Designing a minibinder against bacterial histone H1

An arginine sits partway along a helix of this bacterial histone H1, and the starting design, a 94-residue minibinder, surrounded it with an aspartate, a stretch of backbone and several nonpolar side chains. Nearby, the target offered a hydrophobic surface bordered by more basic residues. The structures and binding effects described here all came from computation, and none was measured.

Target sequence: MDKFKQVQEVITSVEADVAKFYDGGNAAAGTRVRKAMQDLKNLAQEIRAEVLLRKRTAQNKQETVLGN

Starting binder: DEDDPATLDLDIDPGKKTVSLEFTLKDKNDKEVSAFGKKVAEKSQKLAAKNFPVKSAEAKEDKKKGSFNVVAVFKSNKAMLGFLWAFFKLLANS

That arginine is the target's R48. Each candidate was an edit to the template, meaning the best design up to that point, and was compared with it. Edited positions always belong to the binder.

The first candidate was F36→E, in the binder's first helix, where the phenylalanine lay against the target's V51, L52 and K55. Its predicted classification was affinity-neutral, so the template stayed. The glutamate formed salt bridges with target R48 and K55, while the binder's D4 and A6 lost their polar contacts with R48. The new charge pairing probably just offset what was given up.

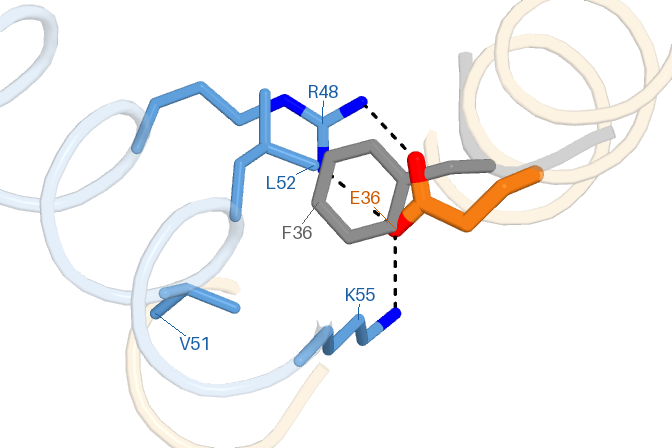
F36→E beside target R48, V51, L52 and K55, with the old side chain gray, the new one orange and target residues blue. Dashes in these pictures mark polar contacts in a single prediction; the discussion ignores those that don't recur across predictions.

W85→I, in the second helix, replaced a tryptophan that spanned the target's F4, V7, Q8 and I11. What it did to predicted binding was strengthen it, and this candidate became the template. Isoleucine touched only target I11, and the binder's F88 picked up target F4 as A92 let go of it. A smaller side chain may have let the helices settle together better, though the contacts alone did not explain the gain.

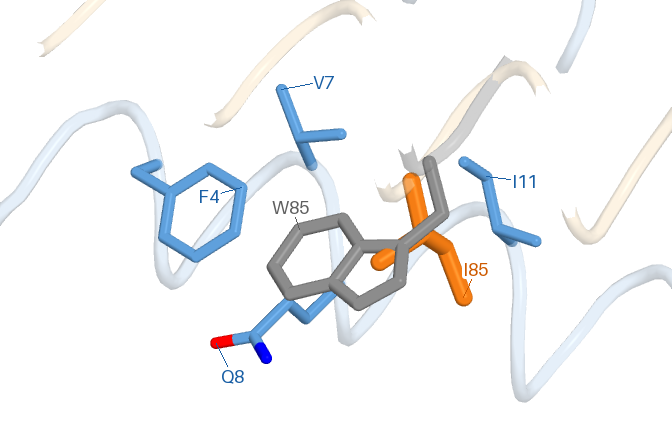
W85→I with target F4, V7, Q8 and I11.

E32→Q removed a first-helix charge that sat close to the target's like-charged E63. In terms of modelled binding, it was neither a gain nor a loss, and it was not kept. The glutamine only grazed target K55, R56 and Q59, so any repulsion it relieved was probably minor.

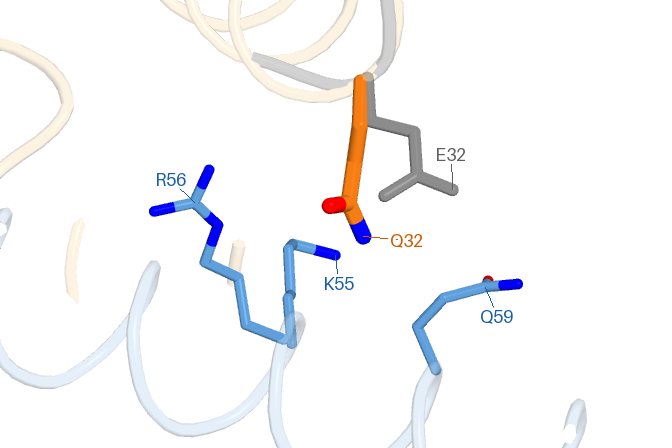
E32→Q with target K55, R56 and Q59.

P5→Q changed a loop proline resting on the target's R56. The prediction classed it as affinity-reducing. Glutamine kept that contact and added a hydrogen bond to R56, but the binder's L91 came away from target R48. Proline's rigidity may have been worth more than an exposed hydrogen bond.

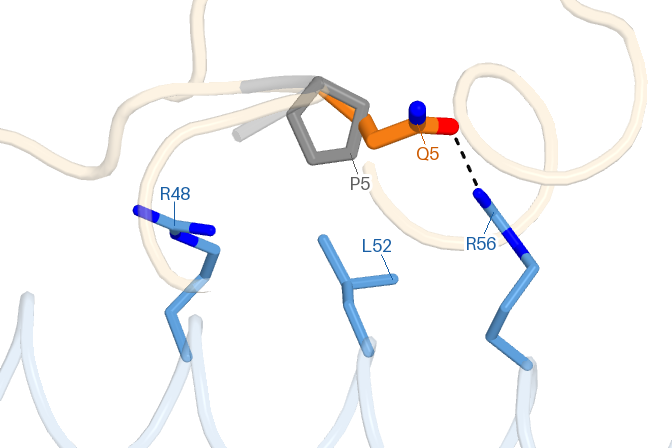
P5→Q with target R48, L52 and R56.

A6→Q fell in the first strand, where the alanine's backbone hydrogen-bonded to target R48. Its computed effect was to leave binding about as it was, and the template was unchanged. The backbone bond survived and the glutamine reached target L52, while the binder's F23 lost touch with R48. A bond made through the main chain can plausibly tolerate different side chains.

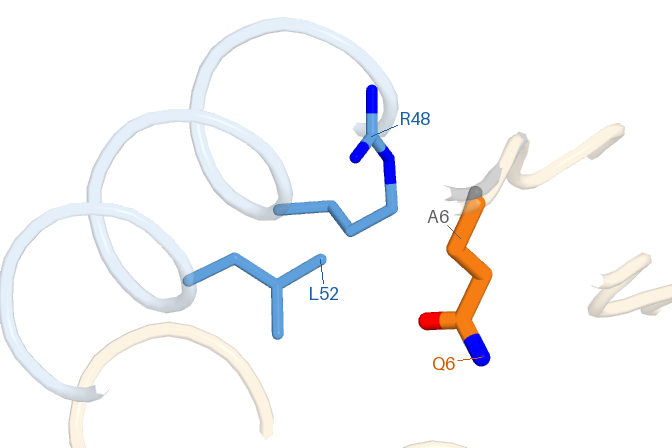
A6→Q with target R48 and L52.

D4→L replaced the loop aspartate that formed a salt bridge with target R48. For predicted binding, this was a large step backward from the template. Leucine lay against target R48 and L52, but it could not balance the arginine's charge, which likely accounted for the loss.

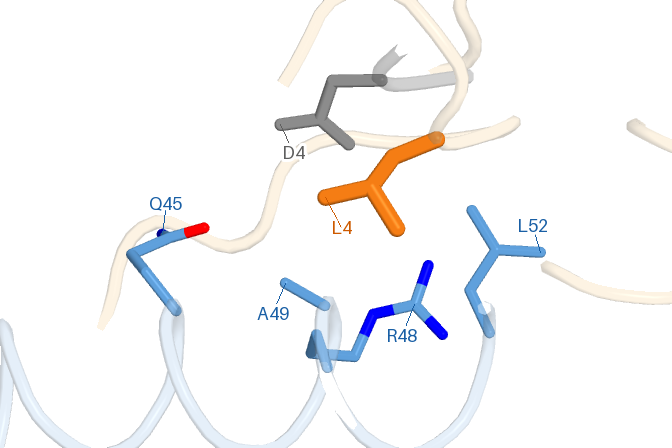
D4→L with target Q45, R48, A49 and L52.

I12→V shortened a first-strand residue touching the target's M37 and L40. It came out as affinity-neutral in the model and was set aside. Valine held on to M37, and the binder's L10 took up the contact with L40, apparently covering for the missing methyl group.

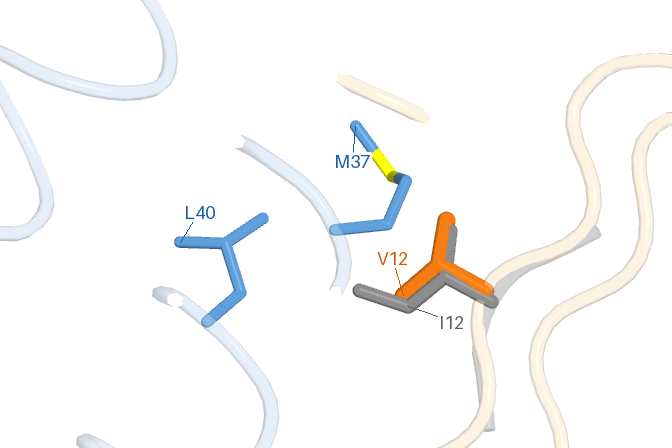
I12→V with target M37 and L40.

G15→Y put an aromatic ring on a loop glycine that, in this template, only brushed the target's Y22. The expected effect was to weaken binding. The new tyrosine did pack against Y22, so the contacts offered no clear cause. Glycine allows backbone angles that other residues find costly, and this loop may have needed them.

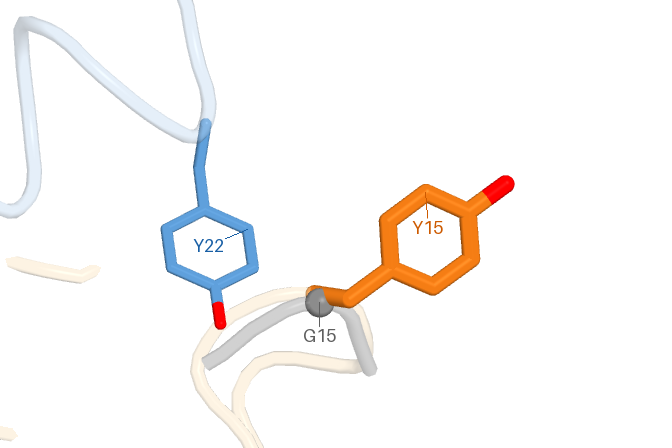
G15→Y with target Y22.

L81→A trimmed a second-helix leucine lying on the target's I11 and E15. In terms of predicted binding, it fell far behind the template. No reliable bound arrangement emerged, so there were no new contacts to read. Alanine was presumably too short to fill the space between the helices.

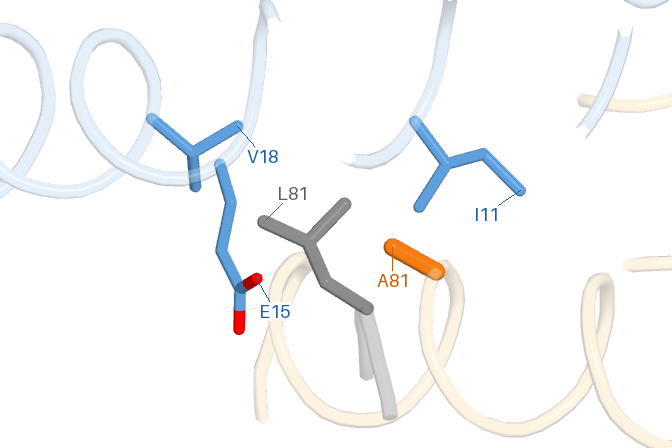
L81→A with target I11, E15 and V18.

E32→D returned to the glutamate near target E63, this time keeping the charge on a shorter side chain. The computed verdict was affinity-neutral, and the glutamate stayed. Aspartate hydrogen-bonded to target Q59. With both glutamine and aspartate tolerated, this position looked peripheral.

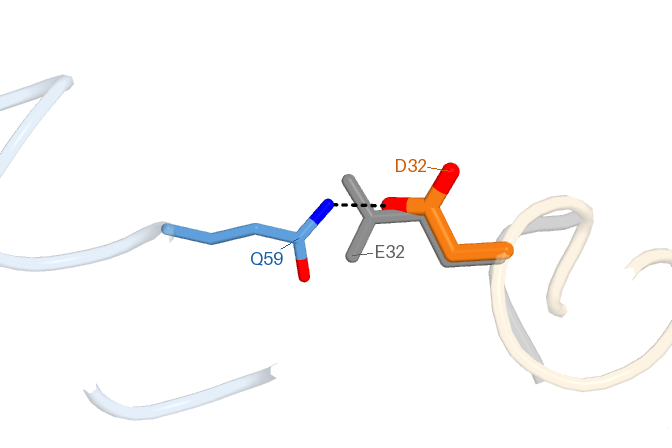
E32→D with target Q59.

F36→T revisited the phenylalanine on the target's V51, L52 and K55. What it did to modelled binding was weaken it. Threonine touched L52 and hydrogen-bonded to K55 but no longer reached V51, and the binder's L91 lost target R48. Glutamate had seemingly paid for the missing ring with salt bridges, whereas a small neutral side chain could not.

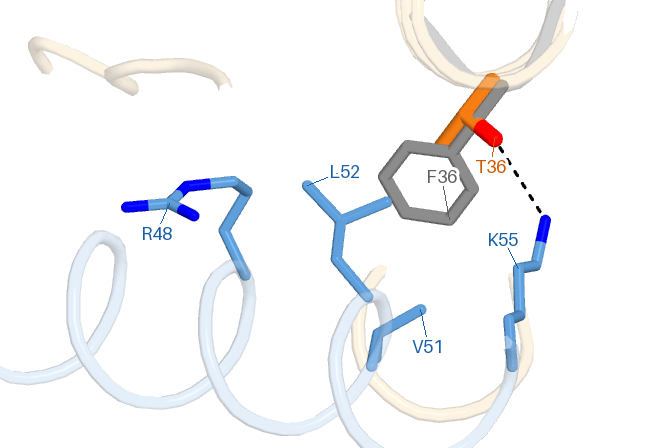
F36→T with target R48, V51, L52 and K55.

L8→A cut back a first-strand leucine that packed against target A44 and R48 and hydrogen-bonded to Q45 through its backbone. Predicted binding took a step backward. Alanine retained the Q45 bond and the R48 contact but lost A44, and the salt bridge between binder D30 and target R56 also disappeared. The leucine's bulk probably mattered for covering the small A44.

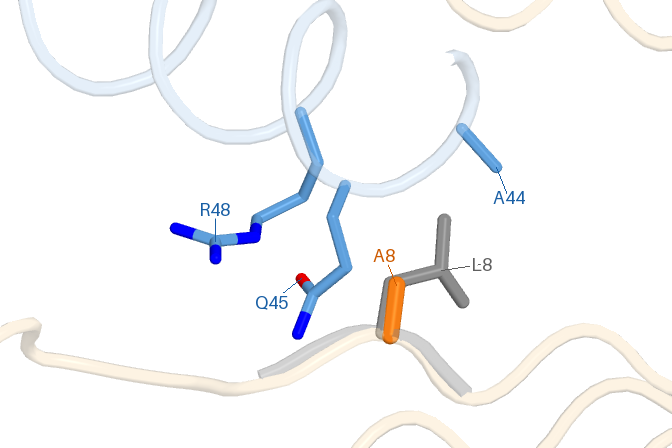
L8→A with target A44, Q45 and R48.

L10→Y enlarged the neighbouring leucine on that strand, which sat against the target's K41 and A44. It was classed as strongly affinity-reducing in the prediction. The model could not place this binder on the target with confidence. A rigid ring with a polar tip may simply not have fitted where leucine did.

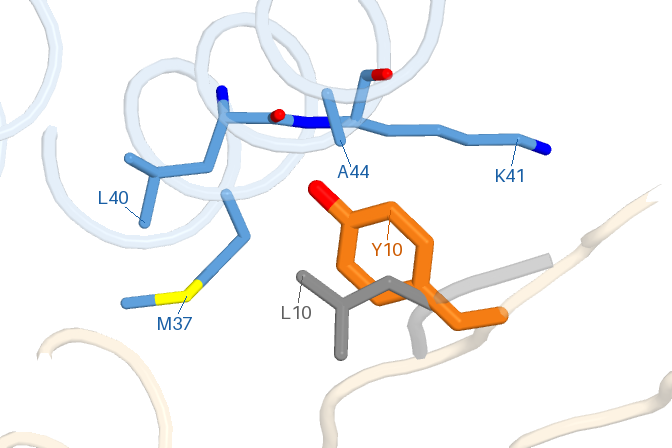
L10→Y with target M37, L40, K41 and A44.

I85→V shortened the isoleucine introduced earlier, which touched target I11. The edit was predicted to leave binding essentially as it was, so isoleucine remained. Valine made the same contact, suggesting that a compact branched side chain was enough here and that tryptophan had been larger than the spot needed.

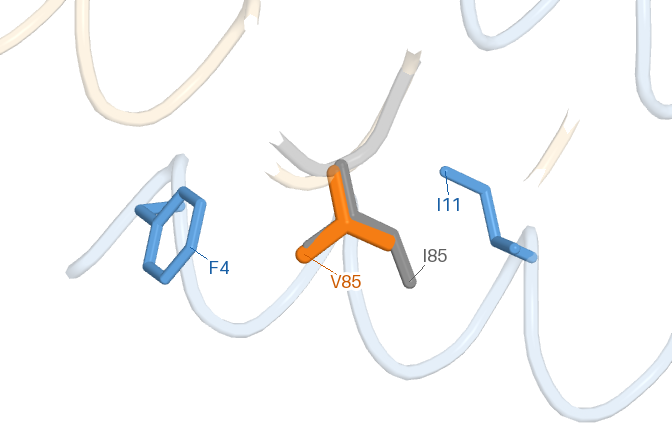
I85→V with target F4 and I11.

L91→K placed a charge in the second helix, where leucine met the target's A44, I47 and R48. In computed binding, it was a major step down from the template. Lysine kept only I47. The binder's A6 and F23 both lost target R48, and its F88 lost target L40. A positive charge in a nonpolar patch beside an arginine was probably doubly unwelcome.

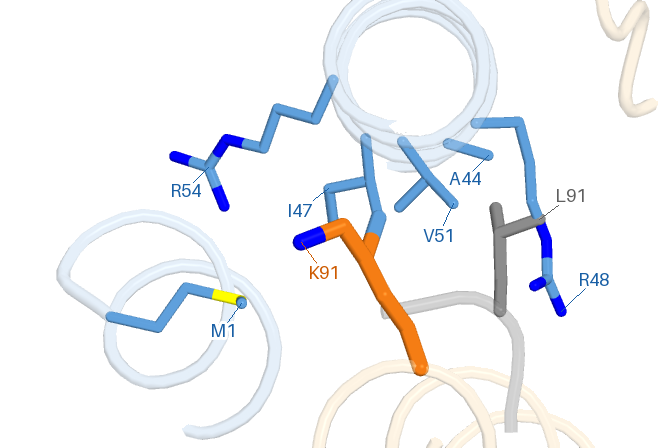
L91→K with target M1, A44, I47, R48, V51 and R54.

F23→H swapped the ring of a second-strand residue lying against target R48. Its predicted class was affinity-neutral, and it was not carried forward. Histidine packed on the same arginine, so a smaller, more polar ring appeared to do the job equally well.

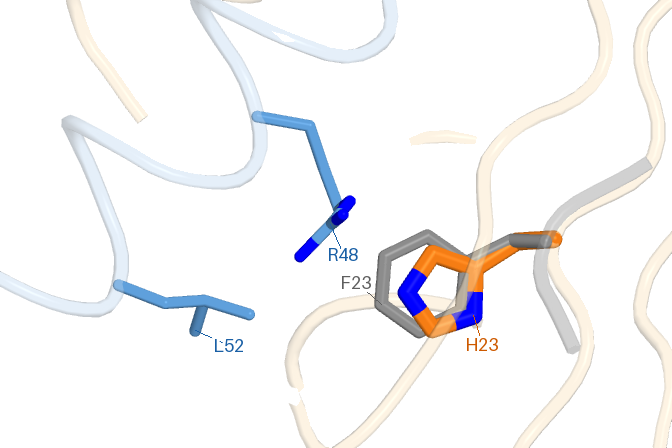
F23→H with target R48 and L52.

S94→H changed the binder's C-terminal residue, whose backbone hydrogen-bonded to target K55. According to the model, it weakened binding. Histidine kept the bond and added packing against K55, which left the loss unexplained by the contacts.

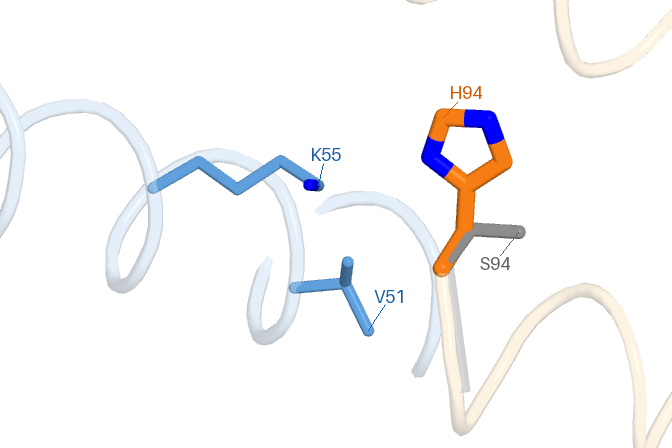
S94→H with target V51 and K55.

F88→D replaced a second-helix phenylalanine nestled among the target's F4, V7, L40, L43, A44 and I47. In terms of expected binding, it was a severe setback. The prediction gave no trustworthy complex. The likely reason was that aspartate both vacated a hydrophobic pocket and brought a charge to a place with nothing to pair it.

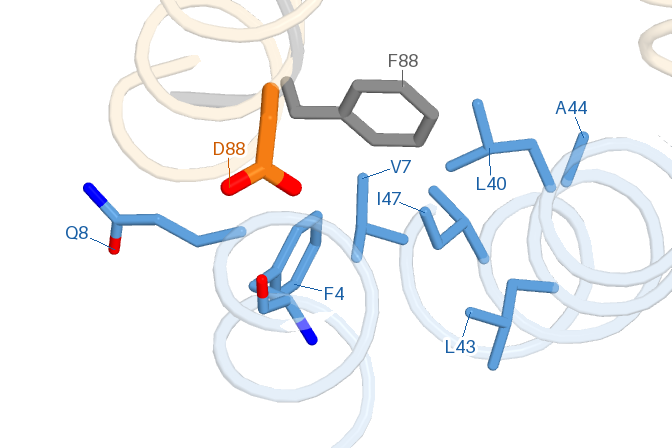
F88→D with target F4, V7, Q8, L40, L43, A44 and I47.

N77→R lengthened a second-helix residue that touched the target's V18. The prediction classed it as affinity-enhancing, and it became the template. Arginine kept V18 and extended to target Y22, while the backbone of binder G15 regained the hydrogen bond to Y22 that it had in the starting design. Arginine's long chain and flat, charged end suit an aromatic neighbour, which may explain the gain. No salt bridge appeared.

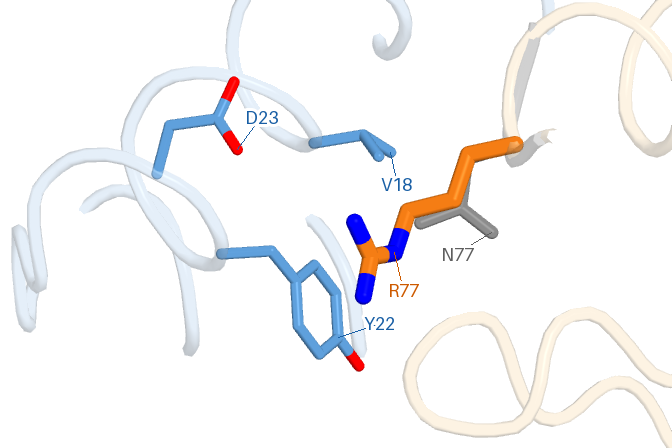
N77→R with target V18, Y22 and D23.

The best design overall therefore carried W85→I/N77→R. It was predicted to bind far better than the starting design, with a confidently modelled interface.

Final binder: DEDDPATLDLDIDPGKKTVSLEFTLKDKNDKEVSAFGKKVAEKSQKLAAKNFPVKSAEAKEDKKKGSFNVVAVFKSRKAMLGFLIAFFKLLANS

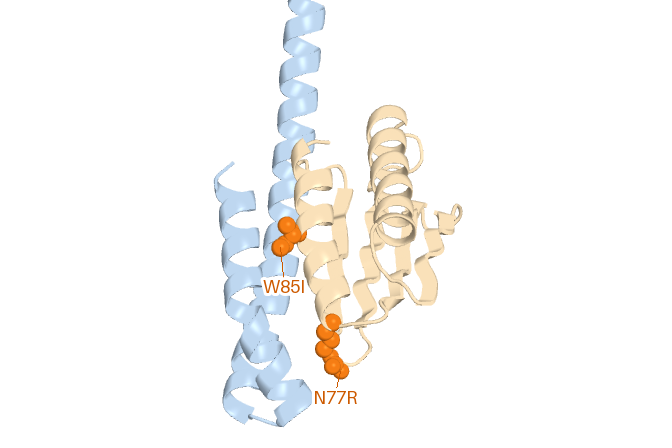
The whole final complex, with the target pale blue, the binder pale orange and the side chains that differ from the start as orange spheres.

For this target, the predictions favored a well-fitted hydrophobic core. That meant phenylalanine at binder position 88, in the pocket lined by target F4, V7, L40, L43 and I47, with leucines at 8, 10 and 91 around target A44 and another at 81 against target I11. Binder position 85 did best with a compact isoleucine or valine. Around the edge, the models favored aspartate at binder position 4 to pair with target R48, arginine at 77 to reach target Y22, and either phenylalanine or a salt-bridging glutamate at 36. Binder positions 6, 12, 23 and 32 tolerated the substitutions tried.

The predictions argued against putting charges into the core, shrinking binder L8, L81 or F36 to small neutral residues, enlarging L10 to tyrosine, or trading away the D4 salt bridge. They also favored leaving the binder's loop residues P5, G15 and S94 alone, since the replacements tried there added contacts and still lowered predicted binding.